Side-chain replacements in a minibinder designed against a Kineothrix alysoides hydrolase-like protein

The target was the L-2-amino-thiazoline-4-carboxylic acid hydrolase-like protein of Kineothrix alysoides. Its sequence, which may represent a single domain, was: MQAGERLLTMISSVDDRGNTAIRQHLNQNLLPMISCYQVMQENGVPKDEARTFIVGVMHAHVQKAGRIFQRLSRLPFFYSLFCALCQKVMDRNYPNIGWDVHWLQKDEEKIAFDCRACVYRDTTALFGCPELCQHFCENDVLVYGTLRPKVSFIRTKTLAAGDDYCDFRFLNGKKYQ

The site was largely helical. It comprised a stretch of aliphatic and aromatic side chains interspersed with basic ones, an adjoining nonpolar loop, and a polar patch rich in glutamine and asparagine.

The starting binder was a three-helix design of 71 residues: MEDLFEIWEFLKEAAKSGSKREVLEILEELYEEAWYEYATTPPGNPEARRGLEELLEEIEEVIEELREELR

A model of the two together, with the target as the first chain:
């Protein structure tokens, strides 16, 4: 079965919870990668080889975005910009119905929130490929890891690894050495 | 891909700052990457294509505004 036909079927059948941001994640990222992964295996590609290919594709896209974000992070006011917008950006792109975001701190010292749900975990589990979820989680490291020294991204727990939540921390480089 | 939309939000706000020339250069790079994502998105995924078309239009508008301001 071709990945394109499978993708169209998935798009028509997957619950986006009535949310445009979730539909964007599904249609632009999750479902294209899942459909390609499944079709490769159905056409005889070993699971490990198919996974390596999918990881390579997704990380290449993310690394390009990470480079752009890194350039943005060189602006002298970057932590203030990031801190001022972070919650608005998260609310728009990772709505609570999909990620159940709990804000802990947002000030000149750091930004801290926990995600107690994740559309990526839910969707990869739904389609029988939970092993892909950790690779989507690695995208966060590839992007936010580029923001040092102005913003230091730390995450020690993920839903993909079986933890109860994902612990997002963005430390102000001027306050932490 | 969602990362481009996220980065756009920060750049749109940064474009209001005093660092307009540097922001312009970064926006031009973001436009290039969004264009490649658009060009490689199959016609069979029209919602993804529309999202990228809208992103490209929004970026282009701010790029043109900054170019005029920096003239």
């Amino acid at each position: 079965m071709q990945a394109g036909e499978r993708l169209l079927t998935m798009i028509s059948s997957v619950d986006d919870r009535g949310n445009t941001a979730i539909r964007q994640h599904l249609n632009q990222n999750l479902l294209p990668m899942i459909s390609c992964y499944q079709v490769m295996q159905e056409n005889g590609v070993p699971k490990d080889e198919a996974r390596t290919f999918i990881v390579g594709v997704m990380h290449a896209h993310v690394q390009k975005a990470g480079r752009i974000f890194q350039r943005l992070s060189r602006l002298p006011f970057f932590y203030s910009l990031f801190c001022a917008l972070c919650q608005k950006v998260m609310d728009r792109n990772y709505p609570n119905i999909g990620w159940d975001v709990h804000w802990l701190q947002k000030d000149e010292e750091k930004i801290a929130f926990d995600c107690r749900a994740c559309v990526y975990r839910d969707t990869t589990a739904l389609f029988g490929c939970p092993e892909l979820c950790q690779h989507f989680c690695e995208n966060d490291v590839l992007v936010y890891g580029t923001l040092r020294p102005k913003v230091s991204f730390i995450r020690t727990k993920t839903l993909a690894a079986g933890d109860d939540y994902c612990d997002f921390r963005f430390l102000n480089g001027k306050k932490y050495q | 891909m969602e990362d481009l939309f996220e980065i756009w939000e920060f750049l749109k706000e940064a474009a209001k700052s005093g660092s307009k020339r540097e922001v312009l250069e970064i926006l031009e790079e973001l436009y290039e990457e969004a264009w490649y994502e658009y060009a490689t998105t199959p016609p069979g995924n029209p919602e993804a294509r529309r999202g990228l078309e809208e992103l490209l239009e929004e970026i282009e508008e701010v790029i043109e505004e900054l170019r005029e301001e920096l003239r």

All structures and binding outcomes described here were computed predictions, with no experimental measurement behind them. At each step, a script made one or two replacements in the parent, meaning the best design up to that point.

In step 1, leucine in place of Glu33 in the binder was expected to lower affinity for the target. The glutamate, on the second helix, had rested against target Lys64 and Ile68. Leucine kept these neighbours and also reached target Ala65, while binder Asp3 lost contact with target Val143. The added nonpolar contact thus brought no net benefit, perhaps because a polar side chain was better suited to lying beside a lysine. The parent was retained.

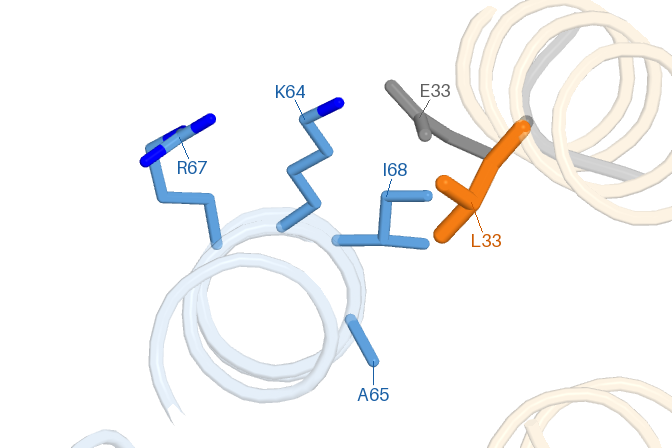
Leucine in place of binder Glu33, with the old side chain in gray, the new one in orange, and target Lys64, Ala65, Arg67 and Ile68 in blue. Each close-up shows one of several predicted models, with close polar atoms joined by dashes; the text goes by what most predictions agree on, which may be fewer bonds.

In step 2, the variant with tyrosine in place of Phe5 and lysine in place of Glu13 was predicted to perform far worse than the parent. On the binder's first helix, Phe5 had lain against target Gln24 and Gln28, and Glu13 against target Leu81 and Leu85. The variant could not be placed reliably on the target and was dropped. The effects of the added hydroxyl and the reversed charge could not be separated.

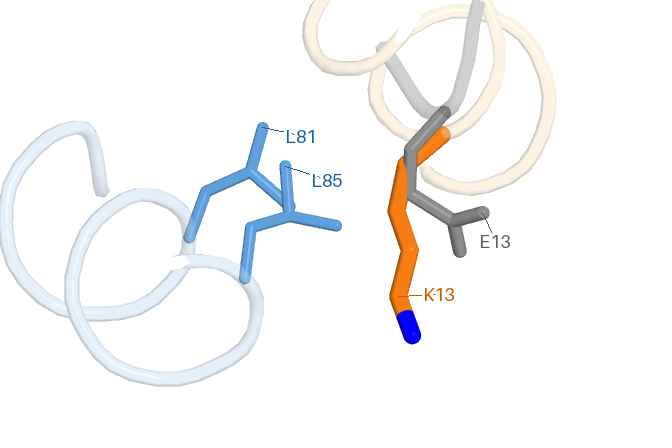
Lysine in place of binder Glu13, shown with target Leu81 and Leu85.

Step 3 put lysine in place of Glu29, and the variant, modelled with the target, seemed a much weaker binder. From the second helix, Glu29 had formed salt bridges with target Arg67 and Arg71 and touched Ile68. No dependable binding mode emerged for the variant, which was discarded. A positive charge facing these arginines probably turned attraction into repulsion.

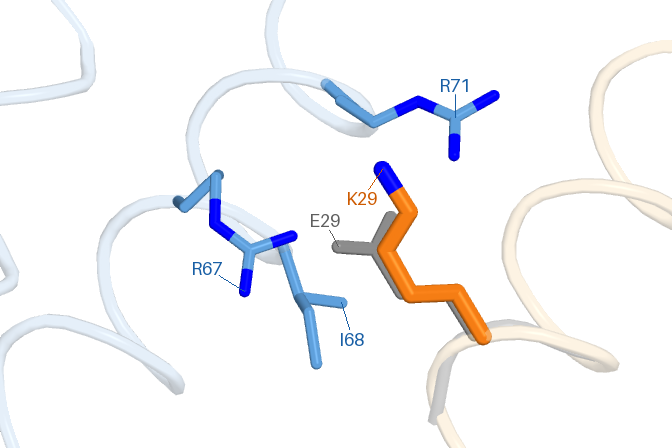
Lysine in place of binder Glu29, overlaid on the parent's pose beside target Arg67, Ile68 and Arg71.

With tryptophan in place of Ile7 in step 4, predicted affinity went sharply down. This first-helix isoleucine had fitted against target Ala65, Ile68 and Phe69. Tryptophan is also hydrophobic, but its indole ring may have been too large for the space. The modelled complex was too uncertain to confirm this, and the parent stood.

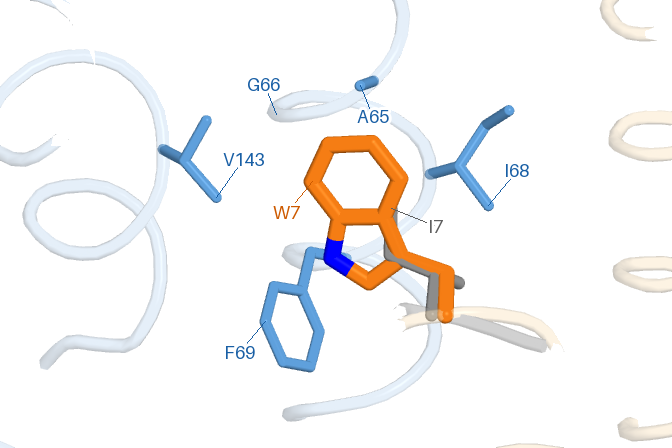
Tryptophan in place of binder Ile7, overlaid on the parent's pose among target Ala65, Gly66, Ile68, Phe69 and Val143.

In step 5, alanine in place of Val23 was expected to lower affinity greatly. The valine, on the second helix, had only grazed target Leu75, and alanine made no lasting contact. Further losses appeared along the first helix, where binder Glu6, Leu11 and Glu13 parted from target Val89, Leu72 and Leu81, respectively. This suggested that Val23 mattered mainly for holding the binder's helices in position. The valine stayed.

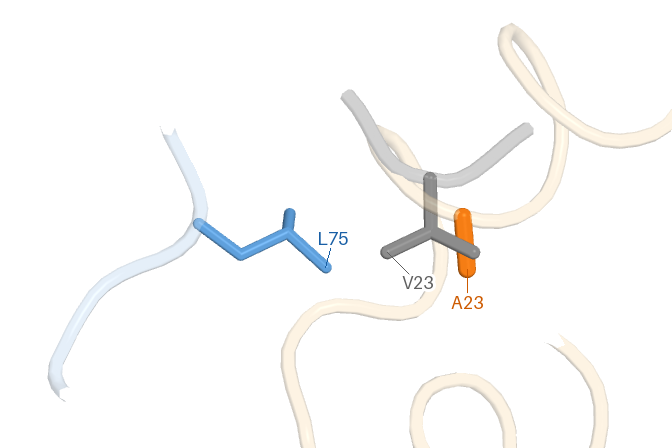
Alanine in place of binder Val23, shown with target Leu75.

In step 6, the variant with isoleucine in place of Ser17 and tyrosine in place of Ile26 was computed to fare far worse than the parent. Ser17, in the loop after the binder's first helix, had touched target Phe77, while Ile26 on the second helix had sat against target Arg71 and Leu72. Both replacements added bulk, so either might have crowded the interface. The variant gave no trustworthy complex and was set aside.

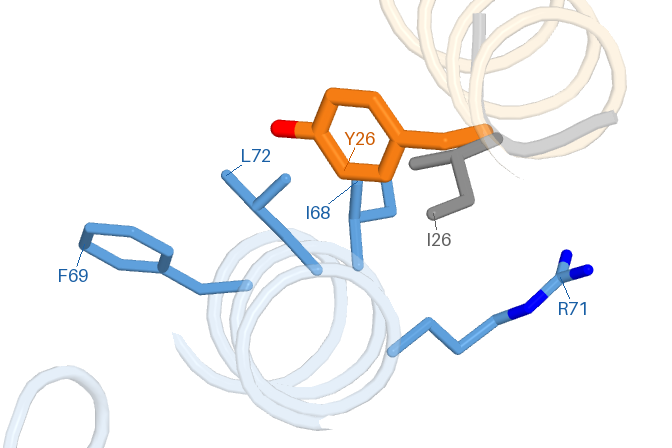
Tyrosine in place of binder Ile26, overlaid on the parent's pose near target Ile68, Phe69, Arg71 and Leu72.

Step 7 combined lysine in place of Glu29 with methionine in place of Leu30, and the modelled variant appeared to bind much more weakly. In the parent, both second-helix residues met target Ile68, and Glu29 also paired with target Arg67 and Arg71. The variant's position on the target was unresolved, and it was not kept. The lysine alone had caused a large setback in step 3, so methionine evidently did not rescue it, although its own effect remained unknown.

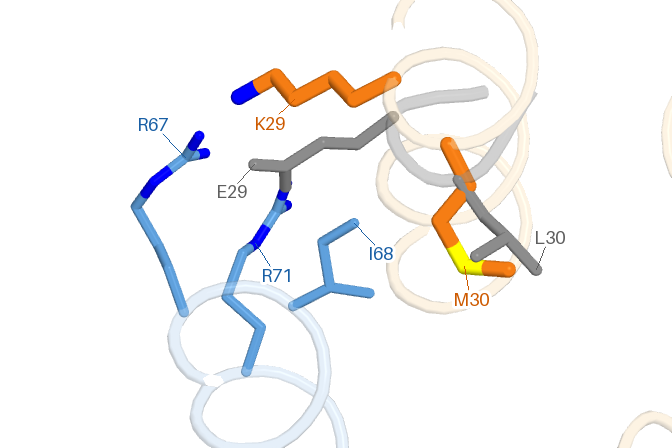
Lysine and methionine in place of binder Glu29 and Leu30, overlaid on the parent's pose with target Arg67, Ile68 and Arg71.

For tyrosine in place of Ile26 and lysine in place of Ala48, in step 8, computed affinity fell steeply. Ile26 had contacted target Arg71 and Leu72, and Ala48 on the third helix had lain against target Gln28. No reliable arrangement was found, and the parent was kept. The tyrosine shared with step 6 hinted that position 26 could not accommodate a large ring, but it was never tested alone.

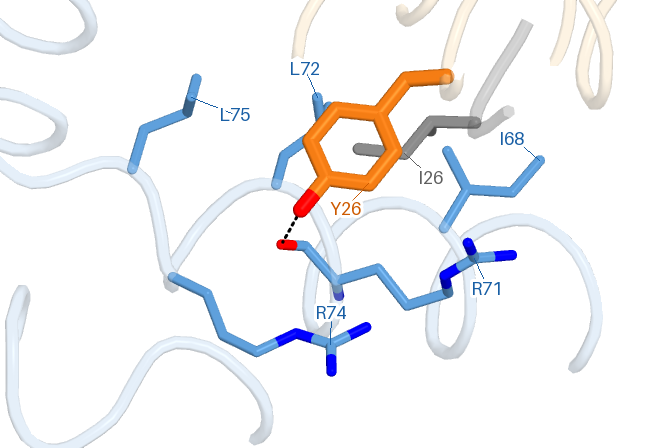
Tyrosine in place of binder Ile26, shown with target Ile68, Arg71, Leu72, Arg74 and Leu75.

In step 9, aspartate in place of both Val23 and Glu33 was expected to reduce affinity severely. Val23 had brushed target Leu75, and Glu33 had extended along target Lys64 and Ile68. The new contacts could not be established. A charge at position 23 may have disturbed the helix packing inferred in step 5, and the shorter acid at position 33 may have lacked reach. Neither was carried forward.

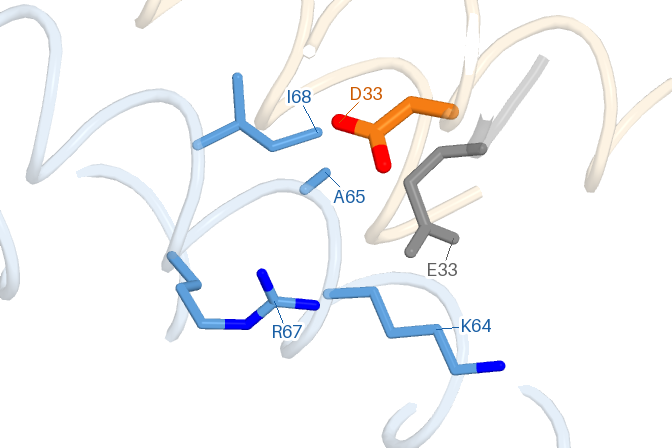
Aspartate in place of binder Glu33, overlaid on the parent's pose beside target Lys64, Ala65, Arg67 and Ile68.

In step 10, the variant with tyrosine in place of Leu52 was predicted to perform better than the parent. The leucine, on the third helix, had made no consistent contact with the target, whereas tyrosine reached target Gln28. Binder Ala48 also gained contact with target Asn27, although binder Asp3 left target Val143 and binder Glu47 lost its salt bridge to target Arg23. The longer side chain probably spanned a gap, offering a flat ring and a polar tip suited to a glutamine neighbour. This variant became the parent.

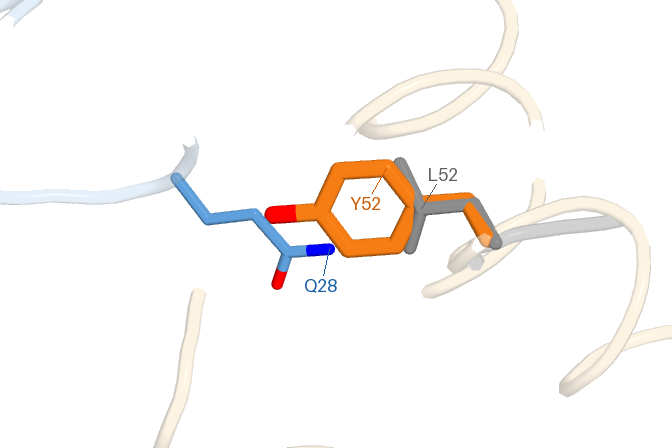
Tyrosine in place of binder Leu52, shown with target Gln28.

Step 11 put arginine in place of Ser19 and glutamine in place of Glu33, and the variant, modelled in the complex, seemed a stronger binder. Ser19, in the binder's first connecting loop, had touched only target Phe77, while arginine lay along Leu75, Pro76 and Phe77, plausibly using its long aliphatic stem to cover this nonpolar loop. Glutamine preserved the length and polarity of position 33 and its contacts with target Lys64 and Ile68. Binder Glu37 lost its hydrogen bond to target His61. Neither replacement could be credited alone, and both joined Tyr52 in the new parent.

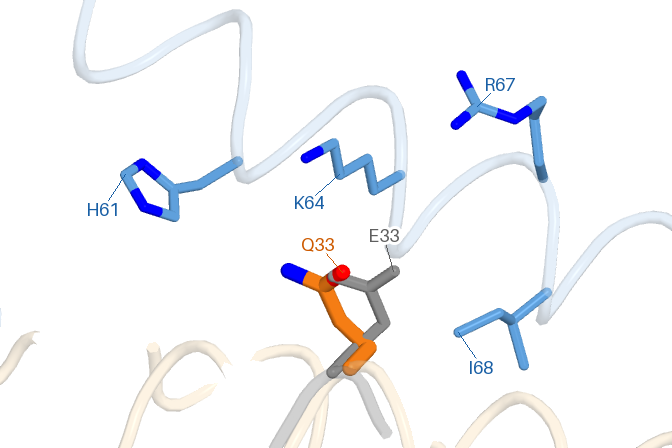
Glutamine in place of binder Glu33, shown with target His61, Lys64, Arg67 and Ile68.

With isoleucine in place of Glu2 and valine in place of Ile26 in step 12, predicted affinity went down. Position 2, at the start of the first helix, exchanged target His25 for Phe69, Val143 and Tyr144. The shorter valine kept target Arg71 but lost Leu72. Binder Glu37 regained its hydrogen bond to target His61, while binder Glu6 lost its bond to target Tyr144. The losses may have outweighed the new hydrophobic contacts, and the pair was rejected.

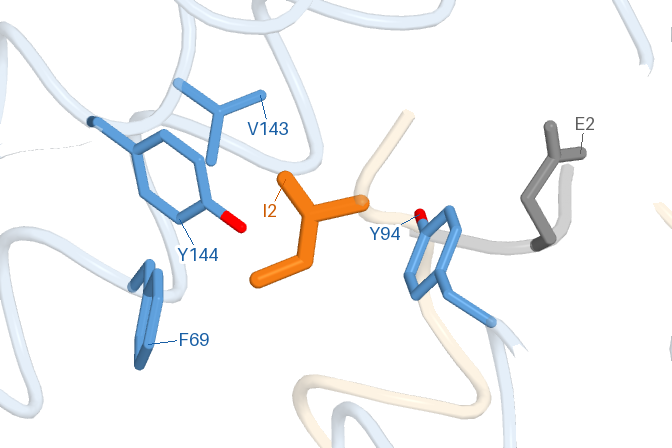
Isoleucine in place of binder Glu2, with the parent overlaid on the new pose near target Phe69, Tyr94, Val143 and Tyr144.

In step 13, aspartate in place of Glu6 was expected to weaken binding greatly. From the first helix, Glu6 had nestled against target Val89, Asn93 and Tyr94 and formed hydrogen bonds with Tyr94 and Tyr144. The variant had no well-defined placement and was dropped. Because aspartate kept the charge but was one methylene shorter, the carboxylate's reach to the tyrosines was probably what mattered.

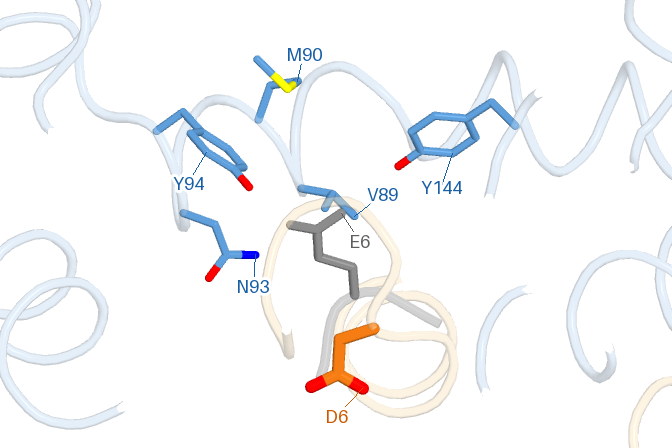
Aspartate in place of binder Glu6, shown with target Val89, Met90, Asn93, Tyr94 and Tyr144.

In step 14, the variant with glutamate in place of Asn45 was computed to perform worse than the parent. Asn45, in the loop before the third helix, had contacted target Ile11 and hydrogen-bonded to the backbone of target Asn27. Glutamate only skimmed target Leu7, Asn27 and Pro32. Binder Met1 also lost target Asn29, although the bond between binder Glu37 and target His61 returned. An amide can donate a hydrogen bond where a carboxylate cannot, which may explain the preference. Asn45 was retained.

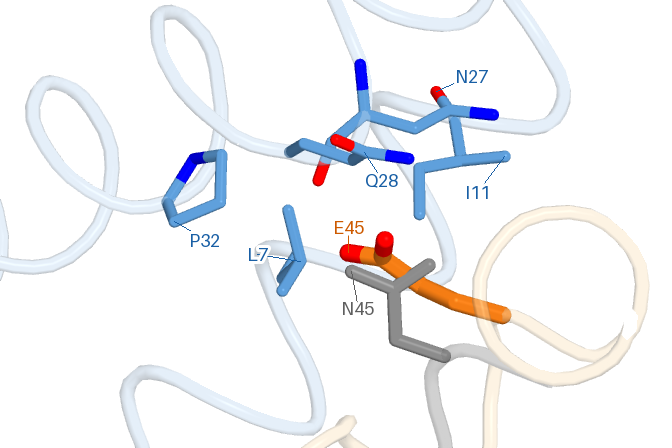
Glutamate in place of binder Asn45, shown with target Leu7, Ile11, Asn27, Gln28 and Pro32.

Step 15 put valine in place of both Ile26 and Leu30, and the modelled variant looked a far weaker binder. Val26 again touched target Arg71 without reaching Leu72, Val30 still met target Ile68, and binder Met1 lost target Asn29. Shortening side chains on successive turns of the second helix probably loosened the fit, and valine's modest helix propensity may have contributed. The parent was unchanged.

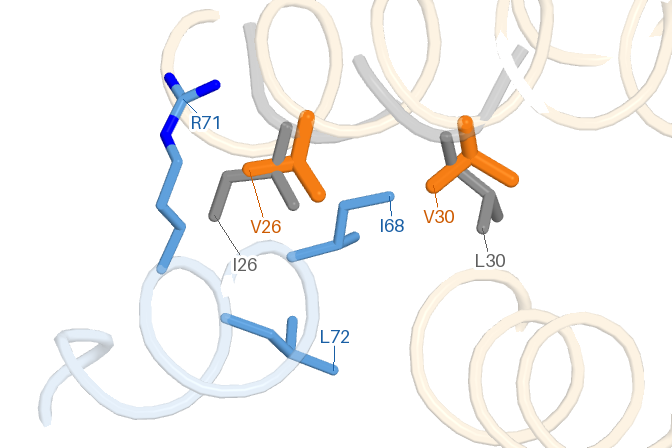
Valine in place of binder Ile26 and Leu30, shown with target Ile68, Arg71 and Leu72.

For aspartate in place of Glu6 and valine in place of Ile26, in step 16, predicted affinity was sharply down. The binder shifted on the target. Asp6 formed a salt bridge with target Arg92 instead of bonding to Tyr94 and Tyr144, and position 26 moved from target Arg71 and Leu72 to Leu75. Binder Met1 left target Asn29 for Met90, Trp99 and Phe113, while binder Leu4 and Ile7 lost target Ala65. The new contacts apparently did not compensate for the old ones, in keeping with step 13, and the variant was discarded.

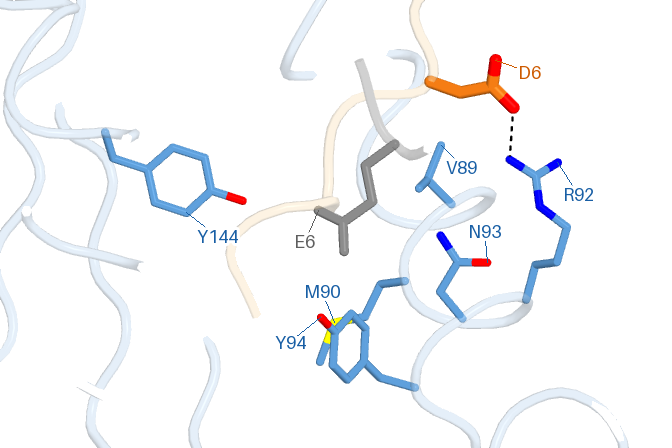
Aspartate in place of binder Glu6, shown with target Val89, Met90, Arg92, Asn93, Tyr94 and Tyr144.

The best design overall came from step 11 and carried Arg19, Gln33 and Tyr52. It was predicted to be far better than the starting binder, and its interface was modelled with confidence. Its sequence was: MEDLFEIWEFLKEAAKSGRKREVLEILEELYEQAWYEYATTPPGNPEARRGYEELLEEIEEVIEELREELR

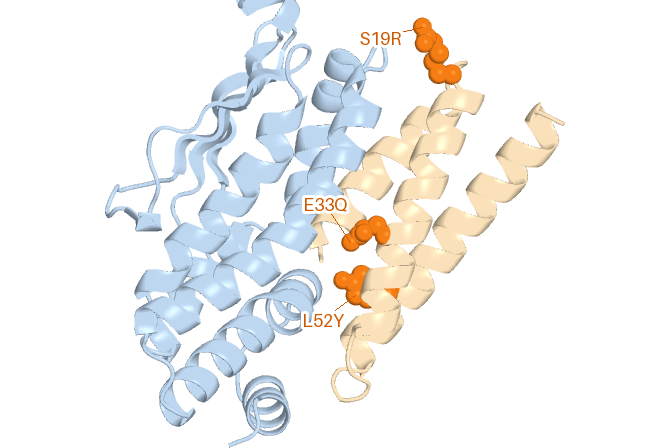
The whole final complex, with the target in pale blue, the binder in pale orange, and the changed binder side chains Arg19, Gln33 and Tyr52 as orange spheres.

Taken together, the predictions favored a first helix with a full-length glutamate at position 6 to reach target Tyr94 and Tyr144, and a compact hydrophobic residue at position 7 against target Ala65 and Phe69. Binder Phe10, against target Phe69, Phe82, Leu85 and Val89, and binder Glu9, paired with target Arg92, also lay in this interface but were never varied. On the second helix, the predictions favored valine at position 23, an acid at position 29 facing target Arg71, and a long polar side chain at position 33. Isoleucine and leucine at positions 26 and 30 seemed suited to target Leu72 and Ile68, as did arginine at position 19 to the loop around target Phe77, although this evidence came only from paired replacements. At the polar patch around target Asn27 and Gln28, the preferred binder residues were Asn45 and Tyr52. The predictions argued against shortening positions 6 or 23, placing tryptophan at 7, reversing the charge at 29, and introducing leucine at 33 or glutamate at 45, and, less certainly, against making position 26 either larger or smaller.